Biochemist: The target is an AraC effector-binding domain-containing protein from Alphaproteobacteria.

Target sequence: MGGSRAGRGTMKFEMTEVSERPYLYVERTTGMDPEEIGAAMGAAFGEVAAFLQEHDIAPTCPPLSAYYDFDPEKLTFRAGFPVAETDLERAAGTIEAGTLPAGRVMTFTHVGPYARLRDSYAELMAHMAENGLEFAGPAWESYVDDPAKVPEDELRTVVYVMVAGPE

Starting minibinder: MISFKSFIEFLREKSKEGDKFFKIILKVFKIFDKKVVNNPKYEKLIELLYRYFEEGGPFISIILLKFMELLKKDR

Folding the sequences together gives this model.
Amino acid sequence: MGGSRAGRGTMKFEMTEVSERPYLYVERTTGMDPEEIGAAMGAAFGEVAAFLQEHDIAPTCPPLSAYYDFDPEKLTFRAGFPVAETDLERAAGTIEAGTLPAGRVMTFTHVGPYARLRDSYAELMAHMAENGLEFAGPAWESYVDDPAKVPEDELRTVVYVMVAGPE
Amino acid sequence: MISFKSFIEFLREKSKEGDKFFKIILKVFKIFDKKVVNNPKYEKLIELLYRYFEEGGPFISIILLKFMELLKKDR
Repeated sequence: MGGSRAGRGTMKFEMTEVSERPYLYVERTTGMDPEEIGAAMGAAFGEVAAFLQEHDIAPTCPPLSAYYDFDPEKLTFRAGFPVAETDLERAAGTIEAGTLPAGRVMTFTHVGPYARLRDSYAELMAHMAENGLEFAGPAWESYVDDPAKVPEDELRTVVYVMVAGPE
Repeated sequence: MISFKSFIEFLREKSKEGDKFFKIILKVFKIFDKKVVNNPKYEKLIELLYRYFEEGGPFISIILLKFMELLKKDR
């Protein structure tokens, strides 16, 4: 049961259980420099997208970034696409197969520019702190809309953060 | 390297400018002040947040996730 009313703009966070989700991805590590990170993410998503197209693999959900490692000196991220479980064996070269974990998450949908994601994460962080919820890792972001086709202020990003603590 | 005290004052001043992000972050750091004040484990993340506060959401969001993970481990 979520801690707030569903669908209200003032309390948009939902606590829920998610199922395992298979995906194909590349993992990259960069320094903590915004331009370096942006370039690496773009290249990584391009690499996986090209692999899927070359091998006729249909993604089952929008592209996602996943974060498992939180070293303050560097960023390690996974960029990928959910796929059918039977496509996991297609992984080759730098393309890895994995599953996003099942379990309890806090989730929300951010509508607007990626630049404003910080506002939504700050609200989530405050909510978790006030309610004794702890980040359990990993976290991932699903990019519902193509930024080349959808206006920036309408972009939807669904965020999932694994949590521990009281319900 | 910015001190925790100076960082809190920075957040207070920025929050007066109307950007609710800083008001919310200030609230969070007040909740965890005893874990974070004078604690070298948090110095790098505070410096990154202070240096890059004007960067777009993905970069700052990543820094906030790093804070949440460190706070969990620092129980």

Structural biologist: Nothing here is measured; every structure and effect is a computed prediction.

Biochemist: In the first round, do Phe22Leu and Met68Tyr loosen the binder's hold?

Structural biologist: Yes, the predicted hold is much weaker, with no reliable placement on the target. Originally, binder Phe22 only grazes target Arg118, while Met68, in helix 4, nestles against target Met125, Met128 and Phe135. A rigid, polar-tipped tyrosine may fit that greasy patch poorly, but either substitution could be responsible.

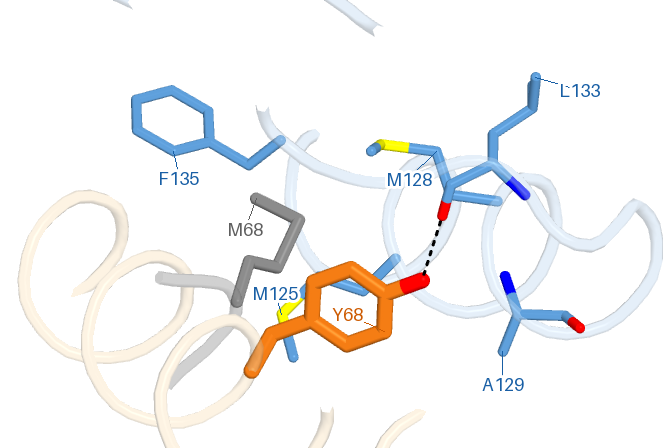
Met68Tyr near target Met125, Met128 and Phe135, with the old side chain gray, the new one orange and target residues blue. Each close-up shows one of several predicted models, with close polar atoms joined by dashes; some don't hold up in repeat predictions, and the text doesn't count them.

Biochemist: Give me a call on Phe21Arg with Ser61Glu: keep, cut or indifferent?

Structural biologist: Cut; predicted binding worsens sharply, and no convincing complex forms. Binder Phe21, in helix 2, lies against target Arg118 and Ala122, and Ser61 against target Tyr121. Arginine could repel Arg118, and glutamate may bury a charge where only a small serine sits.

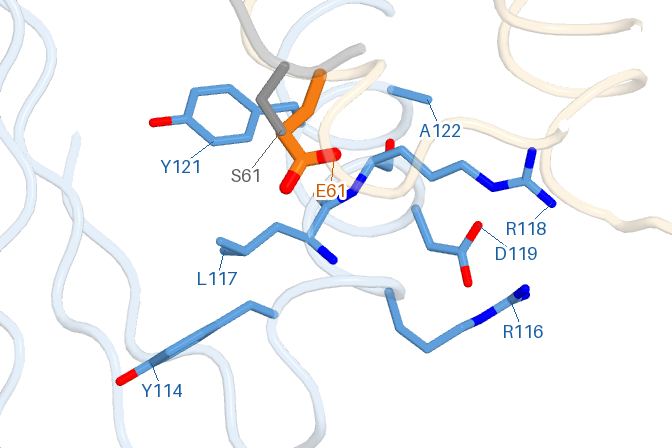
Ser61Glu, overlaid on the earlier pose, near target Leu117, Arg118 and Tyr121.

Biochemist: What verdict would you give Val28Leu with Leu65Ser?

Structural biologist: Strongly unfavorable; the modelled binder finds no dependable position. Its Val28 normally meets target Met125 and Ala126, and Leu65 meets target Phe70, Tyr121 and Ala139. Serine probably leaves a gap between those rings, though the longer leucine at 28 might also crowd the interface.

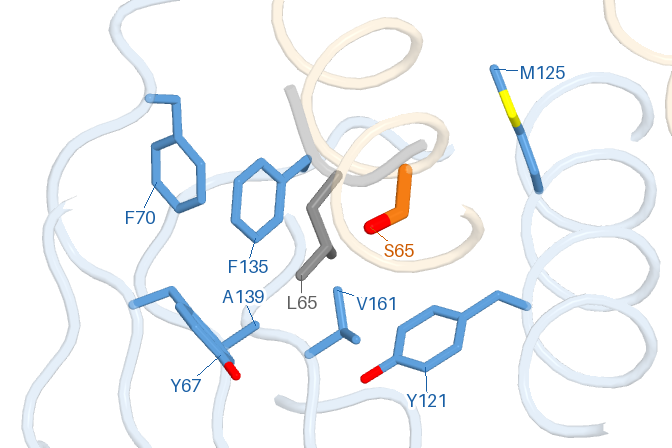
Leu65Ser, overlaid on the earlier pose, near target Phe70, Tyr121 and Ala139.

Biochemist: Suppose Phe53Glu and Glu55Asp are present. Is this a poorer binder?

Structural biologist: Yes, a far poorer one in the prediction, with its placement uncertain. In helix 3, binder Phe53 hydrogen-bonds through its backbone to target Arg118, and Glu55 rests on target Pro34. Glutamate retains that backbone, so the lost ring or the shorter aspartate may matter more.

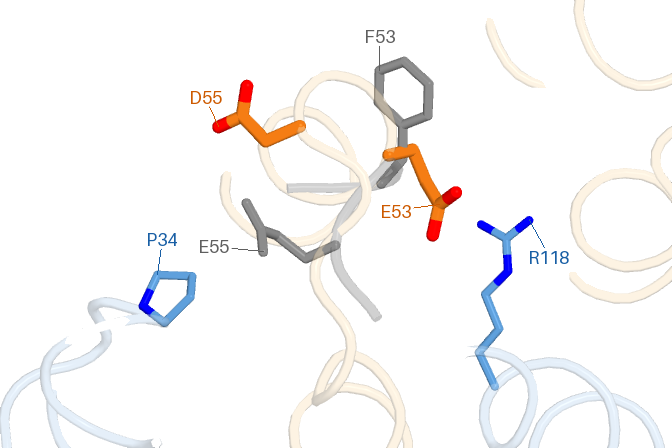
Phe53Glu and Glu55Asp, overlaid on the earlier pose, with target Pro34 and Arg118.

Biochemist: How does Phe59Leu affect recognition of the target?

Structural biologist: Predicted recognition suffers badly. From the loop before helix 4, binder Phe59 spans target Met32, Pro34 and Ile37; leucine reaches only Ile37. Binder Leu48 gains target Pro72, but Leu45, Leu64 and Leu65 each lose a contact. Hydrophobicity alone seems insufficient here without the ring's breadth.

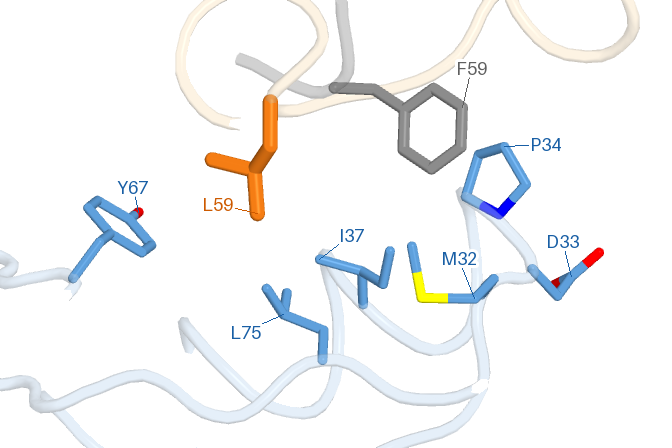
Phe59Leu near target Met32, Pro34 and Ile37.

Biochemist: True or false: relative to the best design so far, Phe21Leu with Phe59Arg favors binding.

Structural biologist: False; the pair is predicted to disfavor it heavily, leaving no trustworthy arrangement. Leucine might still cover target Arg118 and Ala122, but arginine brings charge to the nonpolar target patch around Ile37. Since even leucine falls short at 59, I suspect that position.

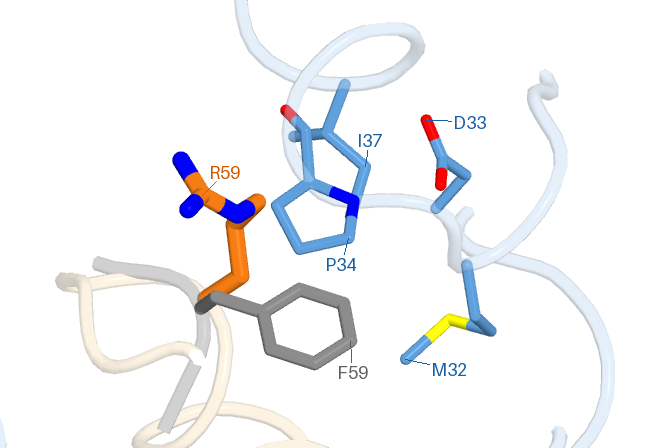
Phe59Arg near target Met32, Pro34 and Ile37.

Biochemist: Do Phe32Glu and Lys66Glu weaken the hold?

Structural biologist: Yes, greatly; the prediction cannot settle on a complex. Binder Phe32 covers target Ala129. Binder Lys66 lies along target Met32 and Phe70 and hydrogen-bonds to the backbone of target Asp71 and Lys74. Glutamate cannot donate those bonds and suits neither nonpolar contact, so both changes may hurt.

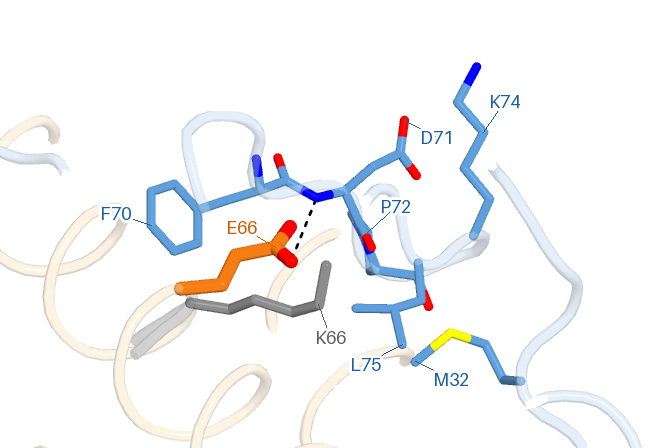
Lys66Glu near target Met32, Phe70, Asp71 and Lys74.

Biochemist: Keep, cut or indifferent on Asp19Lys with Glu69Leu?

Structural biologist: Cut; predicted binding worsens. Binder Asp19, in a loop, forms a salt bridge with target Arg118, despite the like charge of target Asp119 nearby. Lysine finds no lasting partner. Leucine at 69 touches target Phe70 and Phe135 just as glutamate does, so the lost bridge is a plausible cause.

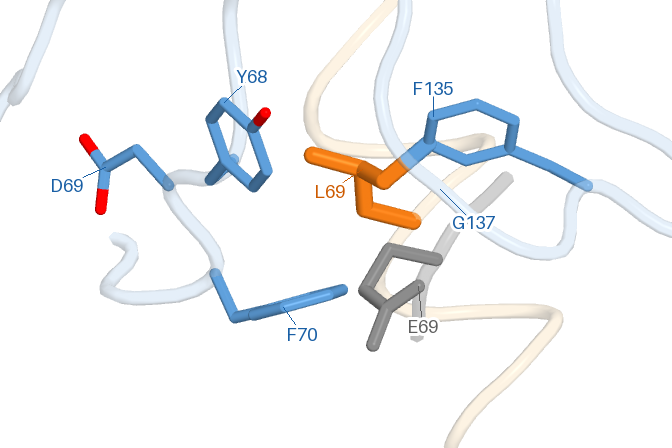
Glu69Leu near target Asp69, Phe70 and Phe135.

Biochemist: Your verdict on Lys27His?

Structural biologist: Favorable; predicted binding goes up, and this becomes the best design so far. In helix 2, the lysine's salt bridge with target Glu130 gives way to a histidine hydrogen bond. The less flexible histidine may cost less to hold in place, though the contacts alone don't explain the gain.

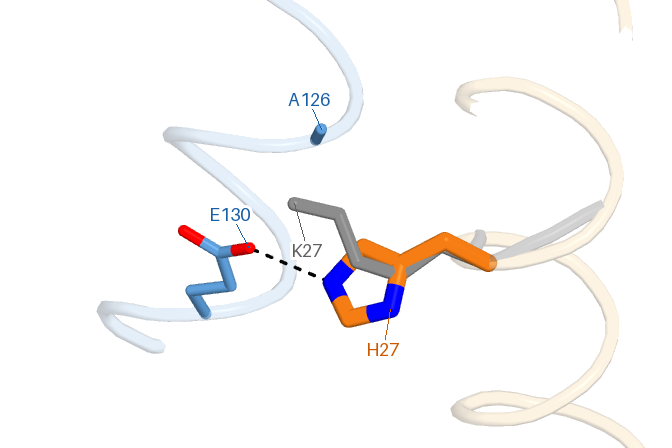
Lys27His near target Ala126 and Glu130.

Biochemist: Suppose we add Pro58Ala and Glu69Leu to that design. Is it poorer?

Structural biologist: Yes, predicted to be much poorer. Binder Pro58 skims target Tyr114, whereas alanine skims target Pro34; position 69 keeps both target phenylalanines. Nearby contacts shift, with binder Phe59 trading target Met32 for Met41 and Phe53 losing its bond to target Arg118. Removing proline may loosen the loop, but leucine appears in both losing pairs and could contribute.

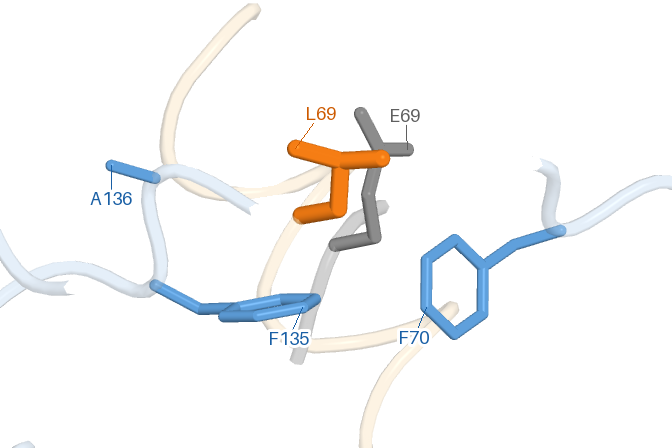
Glu69Leu near target Phe70, Phe135 and Ala136.

Biochemist: What does Phe53Glu alone do to recognition?

Structural biologist: Predicted recognition suffers severely, with no credible binding position, so this change could account for its earlier pair's result. Binder Phe53 contacts target Arg118 only through its backbone, which doesn't explain the loss. Perhaps the ring supports the binder's own fold.

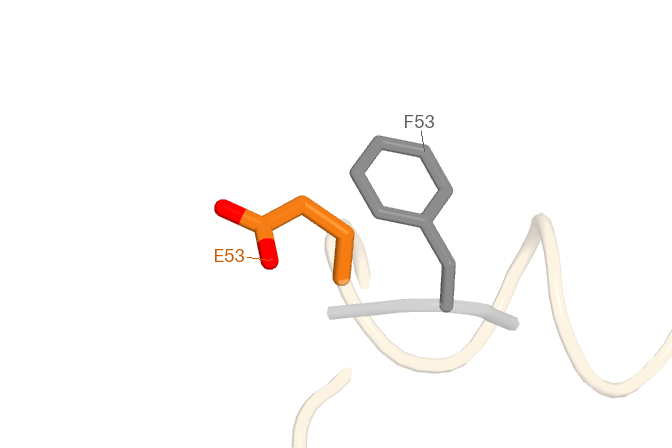
Phe53Glu, with no target residue close enough to be drawn.

Biochemist: True or false: Met68Val favors binding.

Structural biologist: False; it strongly disfavors predicted binding, and the placement becomes unreliable. Valine is probably too short to replace methionine against target Met125, Met128 and Phe135, and its branching next to the backbone suits a helix less well.

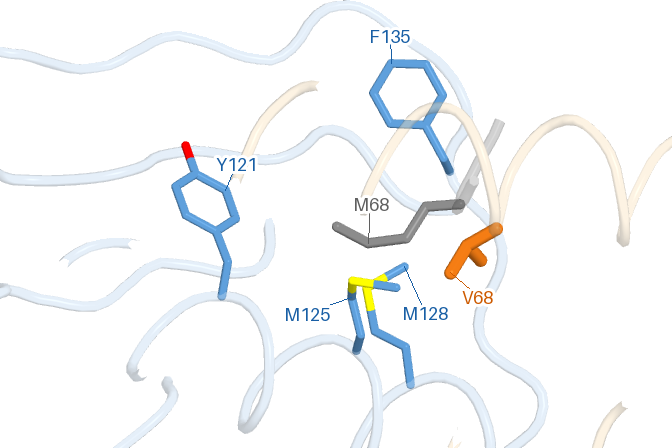
Met68Val near target Met125, Met128 and Phe135.

Biochemist: Do Met68Leu and Lys72Phe reduce the hold?

Structural biologist: No, the predicted hold becomes firmer, and both carry forward. Leu68 keeps target Met128 and Phe135 and exchanges Met125 for Val161. Binder Lys72 touches only target Glu134, whereas phenylalanine also covers Met125, Met128, Ala129 and Phe135, with a backbone-to-backbone hydrogen bond to Phe135. That wider nonpolar coverage may be the reason, but neither substitution appears alone.

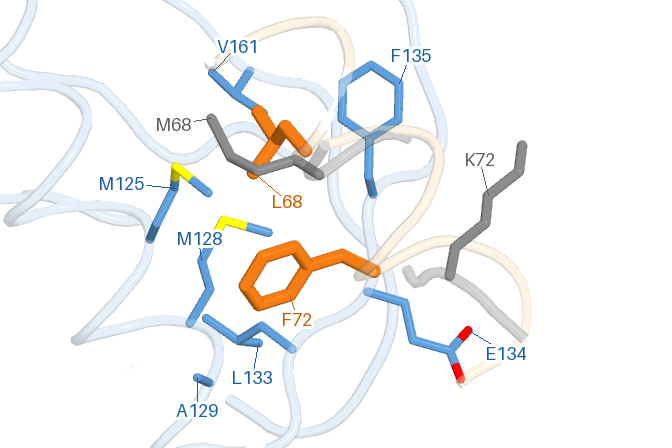
Met68Leu and Lys72Phe near target Met125, Met128, Ala129, Phe135 and Val161.

Biochemist: Your call on Phe21Asp with Leu64Tyr?

Structural biologist: Cut; predicted binding drops steeply, without a well-defined complex. Aspartate might pair with target Arg118, but gives up the nonpolar cover over it and Ala122. Binder Leu64 fits among target Arg118, Tyr121 and Met125, where tyrosine may be too bulky.

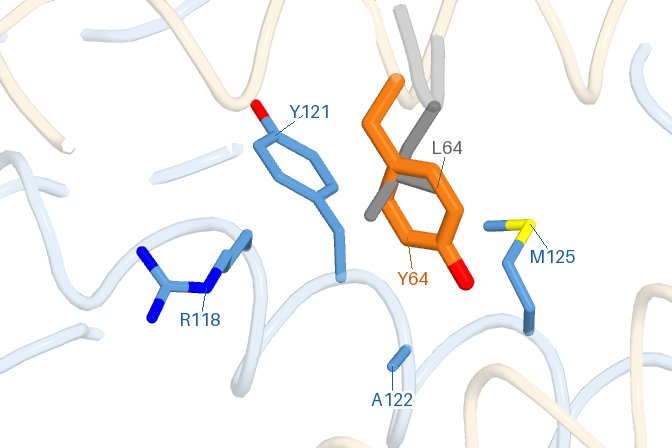
Leu64Tyr near target Arg118, Tyr121 and Met125.

Biochemist: And the verdict on Phe21Ile with Glu69Ile?

Structural biologist: Favorable; predicted binding rises, and both are kept. Ile21 preserves the contacts with target Arg118 and Ala122. Ile69 retains target Phe70 and Phe135 and adds Tyr68 and Asp69. Binder Lys66 gains a salt bridge with target Asp69, although Leu68 loses target Val161. Removing a negative charge near that aspartate may help, but leucine removes it too, so shape or the partner substitutions probably matter.

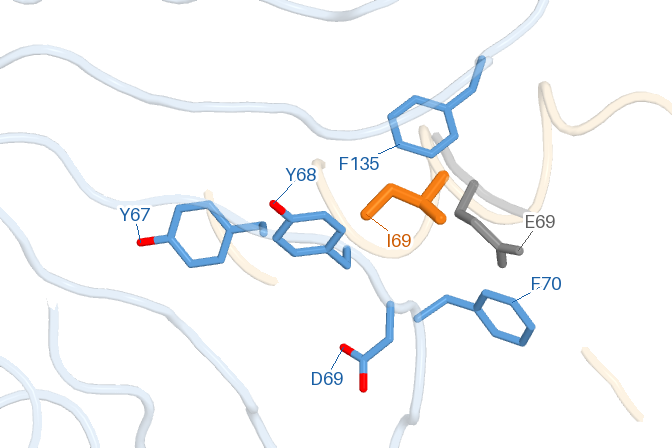
Glu69Ile near target Tyr68, Asp69, Phe70 and Phe135.

Biochemist: Which design is best overall?

Structural biologist: This last one, carrying Phe21Ile, Lys27His, Met68Leu, Glu69Ile and Lys72Phe. It is predicted to bind far better than the start, with a confidently modelled interface.

Final sequence: MISFKSFIEFLREKSKEGDKIFKIILHVFKIFDKKVVNNPKYEKLIELLYRYFEEGGPFISIILLKFLILLFKDR

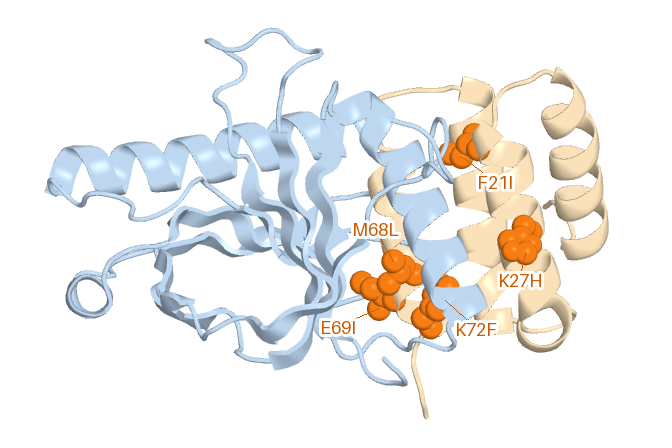
The final complex, with the target pale blue, the binder pale orange and side chains differing from the start as orange spheres.

Biochemist: So what does this target want from a binder?

Structural biologist: The predictions favor broad nonpolar contact, led by helix 4. That means phenylalanine at binder position 59 over target Pro34 and Ile37, leucines at 64 and 65 around target Tyr121, and Leu68, Ile69 and Phe72 around target Phe135. Helix 2 adds hydrophobic residues at 21, 28 and 32 along the target helix from Arg118 to Ala129.

They also favor matched polar partners: binder Asp19 for target Arg118, His27 for target Glu130, and Lys66 for the target loop around Asp71.

The clearest things to avoid are shrinking binder Phe59, valine at 68 and glutamate at 53. Charges at 21, 32, 59 or 61, charge reversals at 19 or 66, serine at 65 and tyrosine at 64 or 68 also look risky, though that evidence comes only from paired substitutions.